# Changes to a nanobody against a DUF721 protein

The target was a DUF721 domain-containing protein from Bacteroidota.

Target sequence: MVIRRTTTRSLGDIIEEFLTDTGLQKRLKEREIVAQWDDIVGKLVSRTTQSVHIRDRKLFVTIRSSVVKNELNLIREGLMQEINRRAGYQIIDEIIIR

Starting nanobody, numbered sequentially along the chain: DVQLQASGGGSVQAGGSLRLSCVASQNIFDVSGAGWYRQVPGSQRERVALIIGSLTLYAGSVEGRFTISRDNAKNSIYLQMNNLKPEDSAVYYCRAASDTDYWGQGTQVTVSS

Co-folded model of the target and the binder:
């Protein structure tokens, strides 16, 4: 008889699954990523950022400088990849820069 | 008034490497979008590499071969160019973009077969 490996779920595993299912962990991760904005984009972009938030799998960024806005648009895809990498999953699929 | 000075160009055989340097007269690369551009006579200047914060972007034709980097302590950006091809021959310009657009005077890169 082959001894089958029994998967025992820890309390932490059960809590993690619950948080994922309620979307609470998703909202907490969105805040965590937004808090990293300055580190991701550097001083030029962050000092000209009026607002940044995640909603409905979209990153909304308002930039008061047209020069900086144009530069950020050039790196849009790399920005999305870095945000999703830091989140550990695809937290956004679109970036809206205004 | 910020001045950018590019250097490190020269002649190299295909498959060779070069490293370009761009030194700013003051600390601008920490607070700007910075990059390298190149131009062949008769063509428009094209973006080769860009660095903003922690993010980099490369032209498809140079990805995997070129690497942009920044050293804020030296007020410098660099372009490491590996596995050079004749089509990489151009004048290379560094740029710092913020409220004002600053350009280096260019450095010639020539890659022979």
């Amino acid at each position: 008889m082959v001894i089958r490996r029994t998967t025992t779920r820890s309390l932490g595993d059960i809590i993690e699954e619950f948080l994922t299912d309620t979307g609470l962990q998703k909202r907490l991760k969105e805040r965590e990523i937004v808090a990293q904005w300055d580190d991701i984009v550097g001083k030029l972009v962050s000092r000209t950022t009026q607002s940044v938030h995640i909603r409905d799998r979209k990153l909304f960024v308002t930039i008061r400088s047209s020069v900086v806005k144009n530069e950020l648009n050039l790196i849009r895809e790399g920005l999305m990849q870095e945000i999703n990498r830091r989140a550990g999953y695809q937290i956004i699929d679109e970036i809206i820069i205004r | 008034d910020v001045q950018l000075q590019a250097s490190g160009g020269g002649s190299v055989q295909a498959g060779g490497s070069l490293r370009l340097s761009c030194v700013a007269s003051q600390n601008i690369f920490d607070v700007s979008g910075a990059g390298w551009y190149r131009q062949v006579p008769g063509s428009q200047r094209e973006r080769v590499a860009l660095i903003i914060g922690s993010l980099t972007l490369y032209a498809g034709s140079v990805e995997g071969r070129f690497t942009i980097s920044r050293d804020n302590a030296k007020n410098s950006i660099y372009l490491q160019m590996n596995n050079l091809k004749p089509e990489d021959s151009a004048v290379y310009y560094c740029r710092a973009a913020s409220d004002t657009d600053y350009w280096g005077q260019g450095t010639q890169v020539t890659v022979s077969s």

Every structure and every effect on binding described here was computed by prediction, and none was measured.

## Variant 1

The binder's aspartate 30 was changed to glutamate, valine 31 to leucine and serine 54 to tyrosine. Predicted binding was weaker than for the starting design, which remained the baseline. In CDR1, Asp30 had formed a salt bridge with target Lys43, and Val31 had rested against the same lysine. In CDR2, Ser54 had hydrogen-bonded to the backbone of target Ile40. The variant could not be placed reliably, so its contacts were unknown, although tyrosine may have been too bulky so near the target backbone.

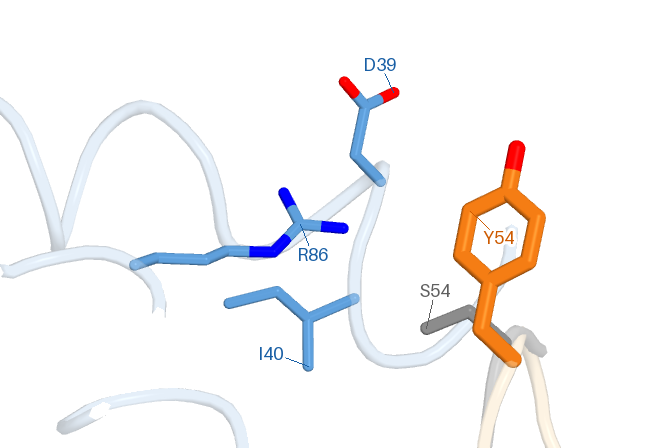
Serine 54 to tyrosine near target Asp39, Ile40 and Arg86, with the old side chain gray, the new one orange and target residues blue. These views use one predicted model apiece and draw its polar contacts as dashes; a bond that most other predictions lack is treated as absent in the text.

## Variant 2

Binder valine 31 went to leucine and leucine 55 to arginine. Predicted affinity decreased sharply. Leu55 of CDR2 had sat among target Ile40, Ile75, Leu79 and Glu82, and the variant gave no dependable binding arrangement. Burying a charge in that largely hydrophobic patch was plausibly costly despite the nearby glutamate, though the change at 31 may have contributed.

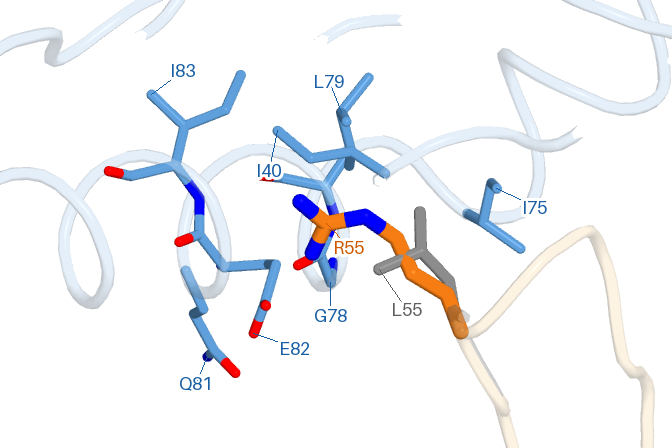
Leucine 55 to arginine, laid onto the baseline pose, near target Ile40, Ile75, Leu79 and Glu82.

## Variant 3

This variant changed binder leucine 50 to tyrosine, glycine 53 to glutamate and serine 98 to alanine. It was far inferior by the score. In CDR2, Leu50 had leaned on target Leu74 and Gly53 had grazed Ile40, Val41 and Gly42, while Ser98 of CDR3 had only brushed target Leu44 and Val67. The new placement was uncertain. Either larger CDR2 side chain could have crowded the interface.

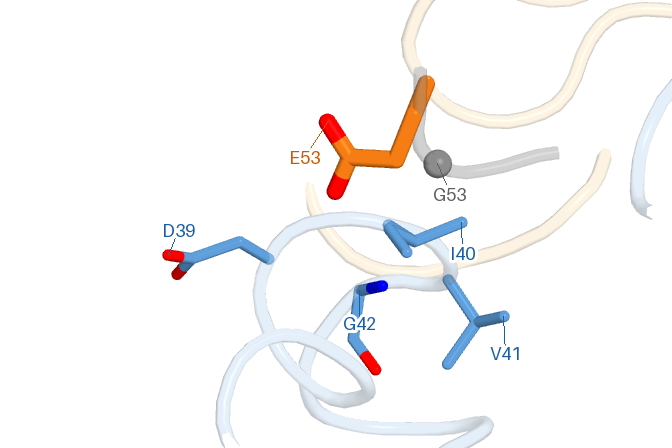
Glycine 53 to glutamate beside target Asp39, Ile40, Val41 and Gly42.

## Variant 4

Changing binder leucine 57 to phenylalanine and serine 98 to lysine was predicted to be harmful. Leu57 of CDR2 had lain against target Ile75, on a helix where a rigid aromatic ring might fit poorly. With no trustworthy model of the new complex, that possibility could not be separated from an effect of the added charge in CDR3.

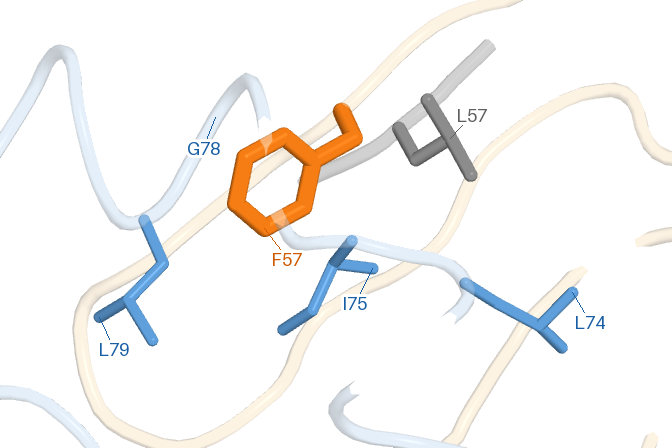
Leucine 57 to phenylalanine with target Leu74, Ile75, Gly78 and Leu79.

## Variant 5

Binder serine 32 was changed to tyrosine and serine 98 to leucine. The pair was predicted to destabilize the complex greatly. Both serines had made only glancing contact, Ser32 of CDR1 with target Leu44 and Ser98 with Leu44 and Val67. The variant had no reliable placement, and those faint contacts did not explain so large a loss.

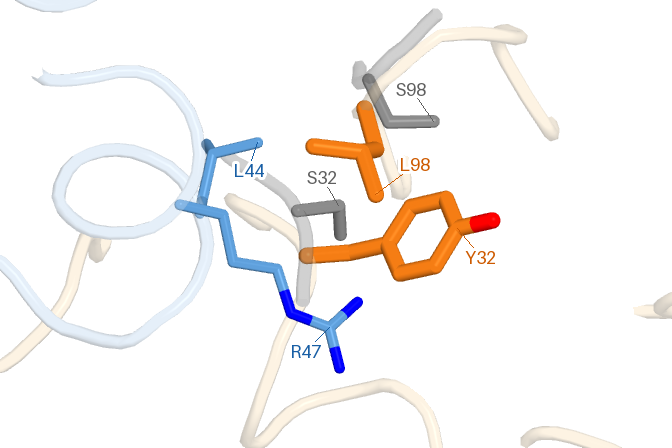
Serine 32 to tyrosine and serine 98 to leucine near target Leu44 and Arg47.

## Variant 6

The binder changes were isoleucine 52 to phenylalanine, alanine 97 to lysine and serine 98 to arginine. Predicted binding was much weaker. Ile52 of CDR2 had pressed against target Glu71 and Ile75, and Ala97 of CDR3 had just reached target Leu44 and Glu71. No credible pose emerged. The ring may have been too large, or the long cationic side chains may have suited the surface around Leu44 poorly.

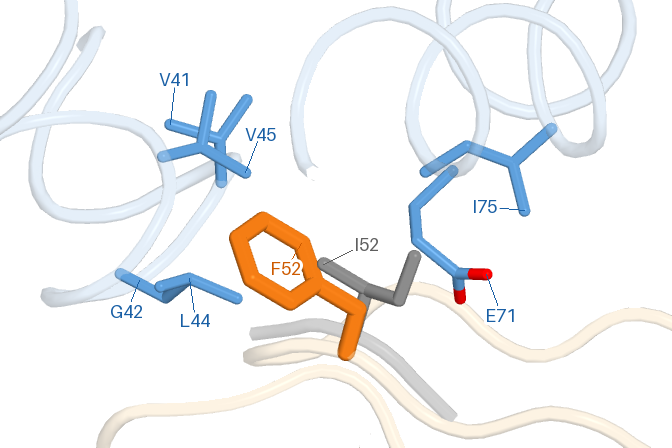
Isoleucine 52 to phenylalanine, laid onto the baseline pose, near target Val41, Val45, Glu71 and Ile75.

## Variant 7

Binder serine 32 went to isoleucine and leucine 57 to serine. Predicted affinity increased, and this variant became the baseline. Where Ser32 had hardly met the target, Ile32 settled against target Val67, Val68 and Glu71. Ser57 kept the contact with target Ile75. Elsewhere, binder Leu50 gained contact with Ile75 and Ala97 with Glu71, while target Lys43 lost its salt bridge to Asp30 and its packing with Val31. The new hydrophobic contact at 32 probably outweighed those losses, but neither change was tested alone.

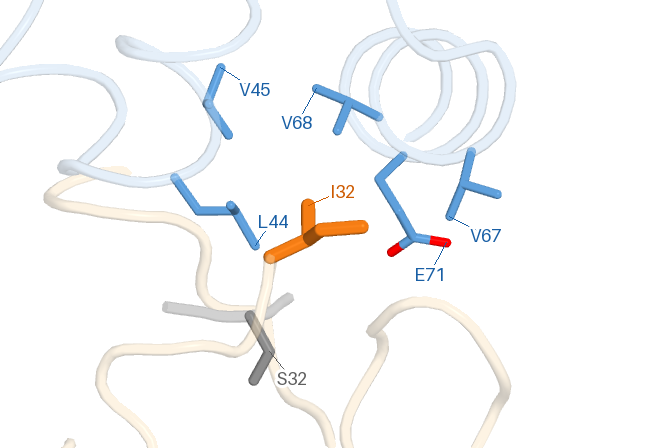
Serine 32 to isoleucine with target Leu44, Val67, Val68 and Glu71.

## Variant 8

On the new baseline, binder leucine 55 was changed to lysine and serine 98 to alanine. The result was far inferior by the score. Leu55 had still occupied the patch formed by target Ile40, Ile75, Leu79 and Glu82, whereas Ser98 had merely skimmed Val67. The new contacts could not be established. As with arginine, a positive charge at 55 seemed the likelier cause.

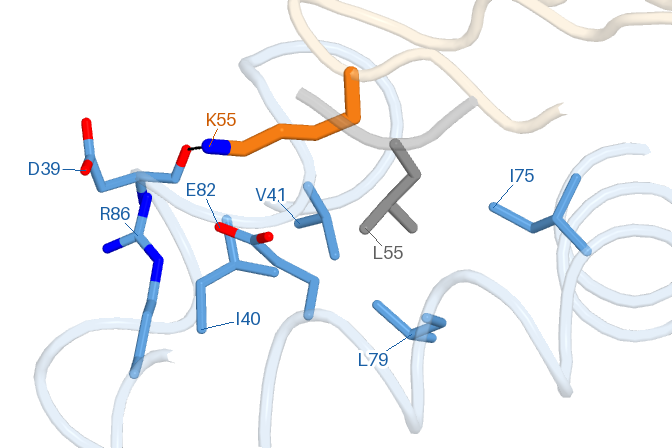
Leucine 55 to lysine among target Ile40, Ile75, Leu79 and Glu82.

## Variant 9

Changing binder serine 54 to leucine and serine 57 to phenylalanine was predicted to be very harmful. Ser54 had nestled against target Ile40 and hydrogen-bonded to its backbone, and Ser57 had touched Ile75. The variant's position on the target was unresolved. Leucine has no hydroxyl to offer, and both changes added bulk, which together with variants 1 and 4 suggested limited room at these positions.

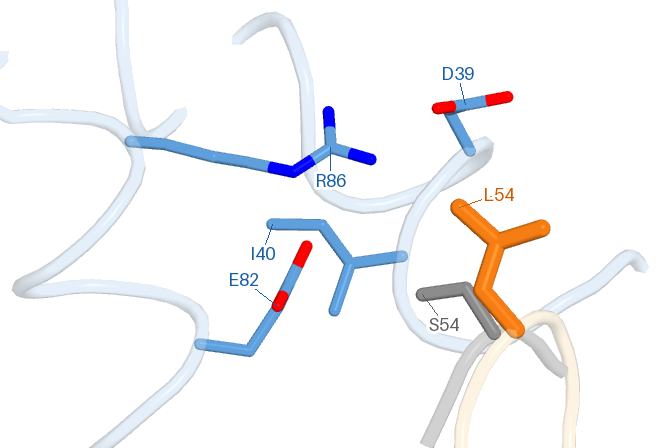
Serine 54 to leucine near target Asp39, Ile40, Glu82 and Arg86.

## Variant 10

This variant changed binder valine 31 to threonine and arginine 95 to glycine. Predicted binding was weaker. Val31 had only grazed target Leu44, while Thr31 made a backbone hydrogen bond with it and lay against Lys43. However, Gly95 in CDR3 could not replace the arginine's salt bridge to target Glu71. Binder Ile32 also lost its packing with Val68 and Glu71, as did Leu50 with Ile75. The salt bridge may therefore have helped hold the neighboring contacts in place.

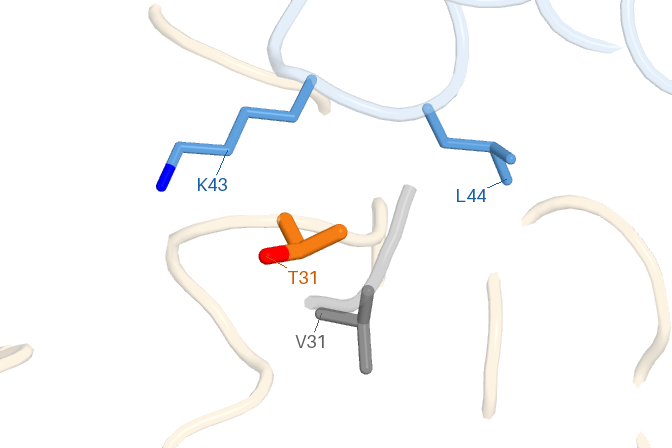
Valine 31 to threonine, with the old binder laid onto the new pose, beside target Lys43 and Leu44.

## Variant 11

Binder isoleucine 52 went to lysine and serine 98 to asparagine. A large decrease in predicted affinity followed. Ile52 had rested on target Glu71 and Ile75, while Ser98 had contributed little contact. Lysine could in principle pair with Glu71, but no convincing complex was obtained. The surrounding nonpolar surface probably disfavored a charge at 52.

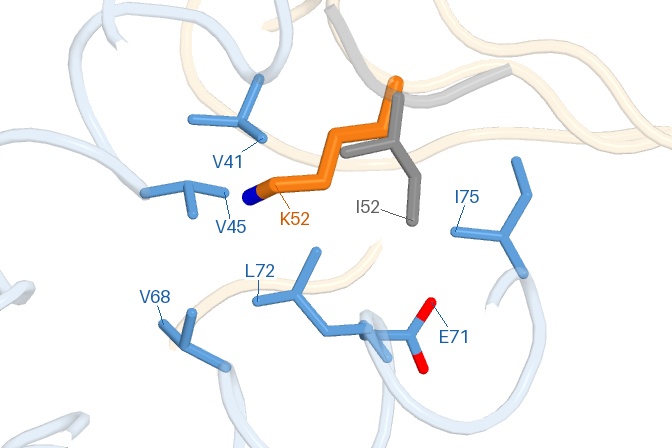
Isoleucine 52 to lysine, laid onto the baseline pose, among target Val41, Val45, Glu71, Leu72 and Ile75.

## Variant 12

In the binder's CDR1, glycine 33 was changed to serine and alanine 34 to methionine. The pair was predicted to stabilize the complex, and both changes entered the baseline. Gly33 had made no consistent contact, but Ser33 hydrogen-bonded to target Glu71, already the partner of binder Arg95. Position 34 had no stable target contact before or after. The hydrogen bond offered one explanation, though an effect of either change on loop shape was also possible.

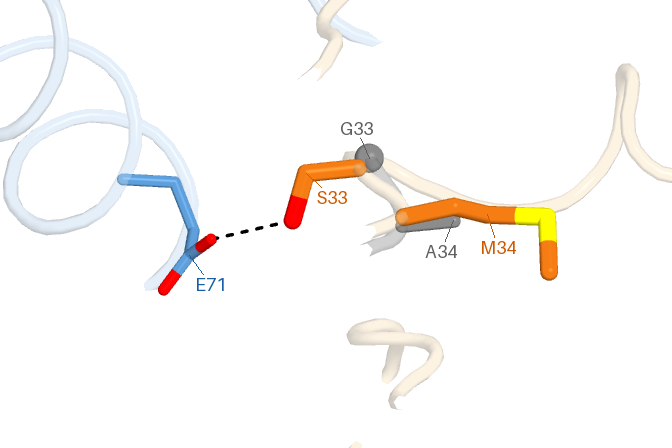
Glycine 33 to serine and alanine 34 to methionine with target Glu71.

## Variant 13

The binder changes were isoleucine 32 to threonine and leucine 50 to valine. Predicted binding was far weaker. Ile32 had covered target Leu44, Val67, Val68 and Glu71, but Thr32 only brushed Leu44. Leu50 had spanned target Leu74 and Ile75, whereas Val50 scarcely reached Ile75. Binder Ser54 also lost its packing against Ile40. A restored salt bridge from Asp30 to target Lys43 and new packing of Ser33 on Glu71 apparently could not make up for the lost hydrophobic contact.

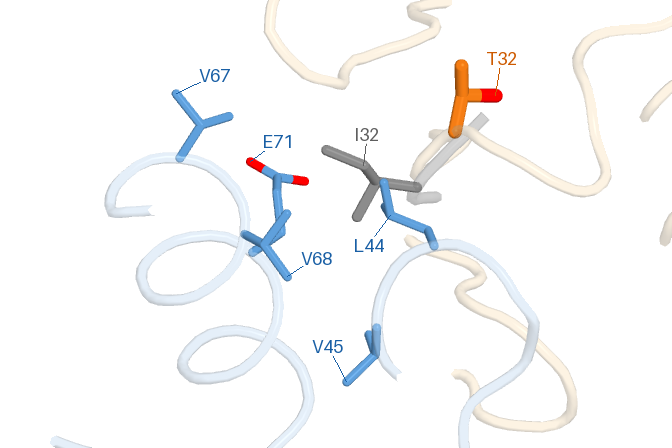
Isoleucine 32 to threonine near target Leu44, Val67, Val68 and Glu71.

## Variant 14

Binder isoleucine 52 was changed to leucine, leucine 55 to valine and aspartate 101 to valine. This variant was superior by the score and became the baseline. Leu52 kept the contacts with target Glu71 and Ile75 and added Val41, Val45 and Leu72. Val55 gave up target Ile40 and gained Gly78, retaining Ile75, Leu79 and Glu82. In CDR3, Val101 lightly touched Glu71, where Asp101 had made no lasting contact. Leucine's different branching may have fitted better between the target helices, and removing a negative charge near Glu71 may also have helped.

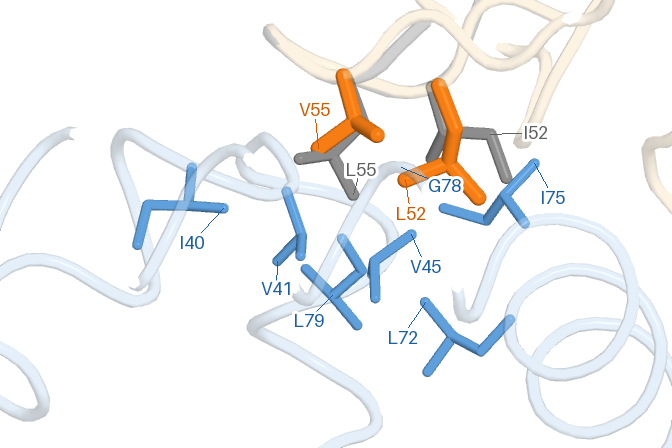
Leucine 55 to valine and isoleucine 52 to leucine with target Val41, Val45, Leu72, Ile75 and Leu79.

## Variant 15

Changing binder aspartate 30 to glutamate and leucine 50 to valine was predicted to be harmless but brought no gain, so the baseline was kept. Either acid at 30 only grazed target Leu44. Val50 lost target Leu74 but held Ile75. This tolerance suggested that threonine at 32 had been the main problem in variant 13, although the backgrounds differed.

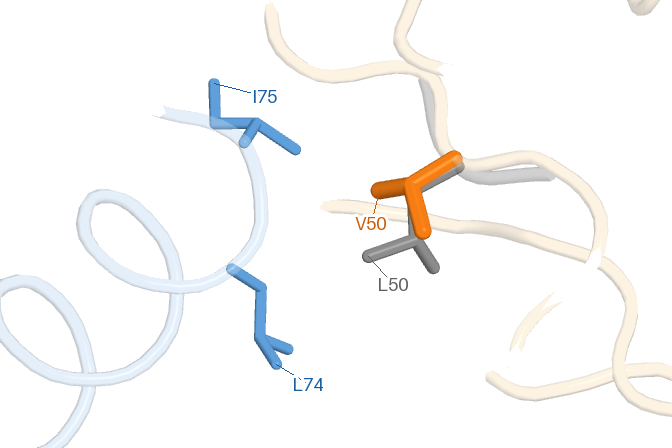
Leucine 50 to valine beside target Leu74 and Ile75.

## Variant 16

Binder serine 33 went to glycine and arginine 95 to phenylalanine. Predicted affinity decreased steeply. Ser33 had supplied a hydrogen bond and Arg95 a salt bridge to target Glu71, and neither replacement had a polar side chain. The variant could not be positioned with confidence. Read alongside variant 10, the result suggested that Glu71 needed its charged partner.

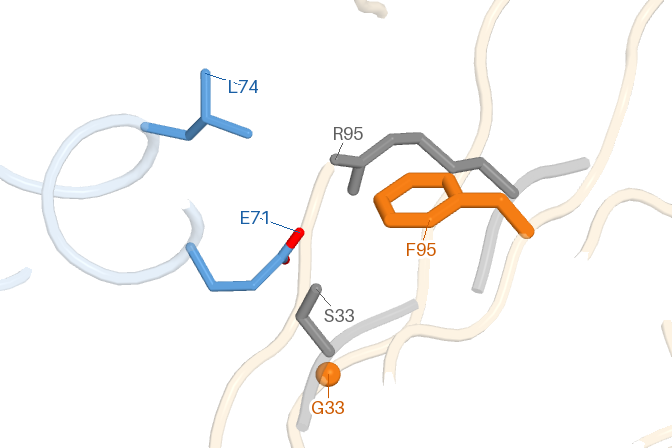
Arginine 95 to phenylalanine and serine 33 to glycine near target Glu71 and Leu74.

## Variant 17

Binder serine 33 was changed to alanine and valine 55 to alanine. Predicted binding was essentially unchanged, and the baseline stayed. Ala33 lay against target Glu71 without the hydrogen bond, and Ala55 retained only Leu79. Binder Ser54 gained a hydrogen bond to target Glu82, while Leu52 lost Val45. Either the lost contacts mattered little or the new ones offset them.

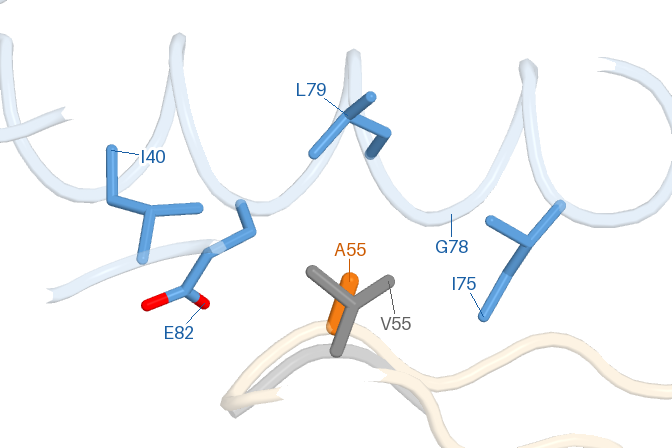
Valine 55 to alanine with target Ile40, Ile75, Gly78, Leu79 and Glu82.

## The final design

Variant 14 was the best overall, with a confidently modelled interface and far stronger predicted binding than the starting design. It combined the changes from variants 7, 12 and 14.

Final sequence: DVQLQASGGGSVQAGGSLRLSCVASQNIFDVISMGWYRQVPGSQRERVALILGSVTSYAGSVEGRFTISRDNAKNSIYLQMNNLKPEDSAVYYCRAASDTVYWGQGTQVTVSS

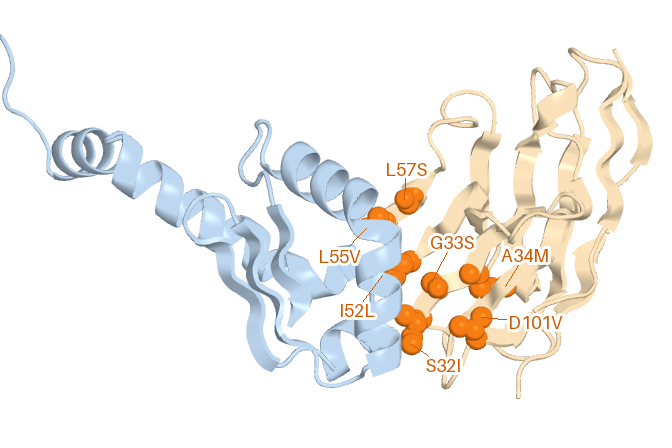
The whole final complex, with the target pale blue, the binder pale orange and side chains that differ from the start as orange spheres.

## What the predictions favored

The predictions favored medium-sized aliphatic side chains against the target's hydrophobic helices. Binder Ile32 covered the surface around target Leu44, Val67 and Val68, and Leu52 reached Val41, Val45, Leu72 and Ile75. Binder positions 50 and 55 also suited nonpolar residues but allowed smaller ones, with valine tolerated at 50 and alanine at 55. Serine sufficed at 57.

The favored polar anchors were binder Arg95, paired with target Glu71, and Ser54, hydrogen-bonded to the target's Ile40 backbone and to Arg86. Binder position 33 accepted a small serine or alanine beside Glu71, and the salt bridge to target Lys43 appeared dispensable.

Because changes always came in groups, the cautions were inferences. The predictions argued against positive charge at binder positions 52 or 55, threonine at 32, glutamate at 53, bulk at 54, aromatic rings at 32, 50, 52 or 57, and the loss of Arg95. Every variant that replaced Ser98 also fared worse, which favored leaving that serine in place.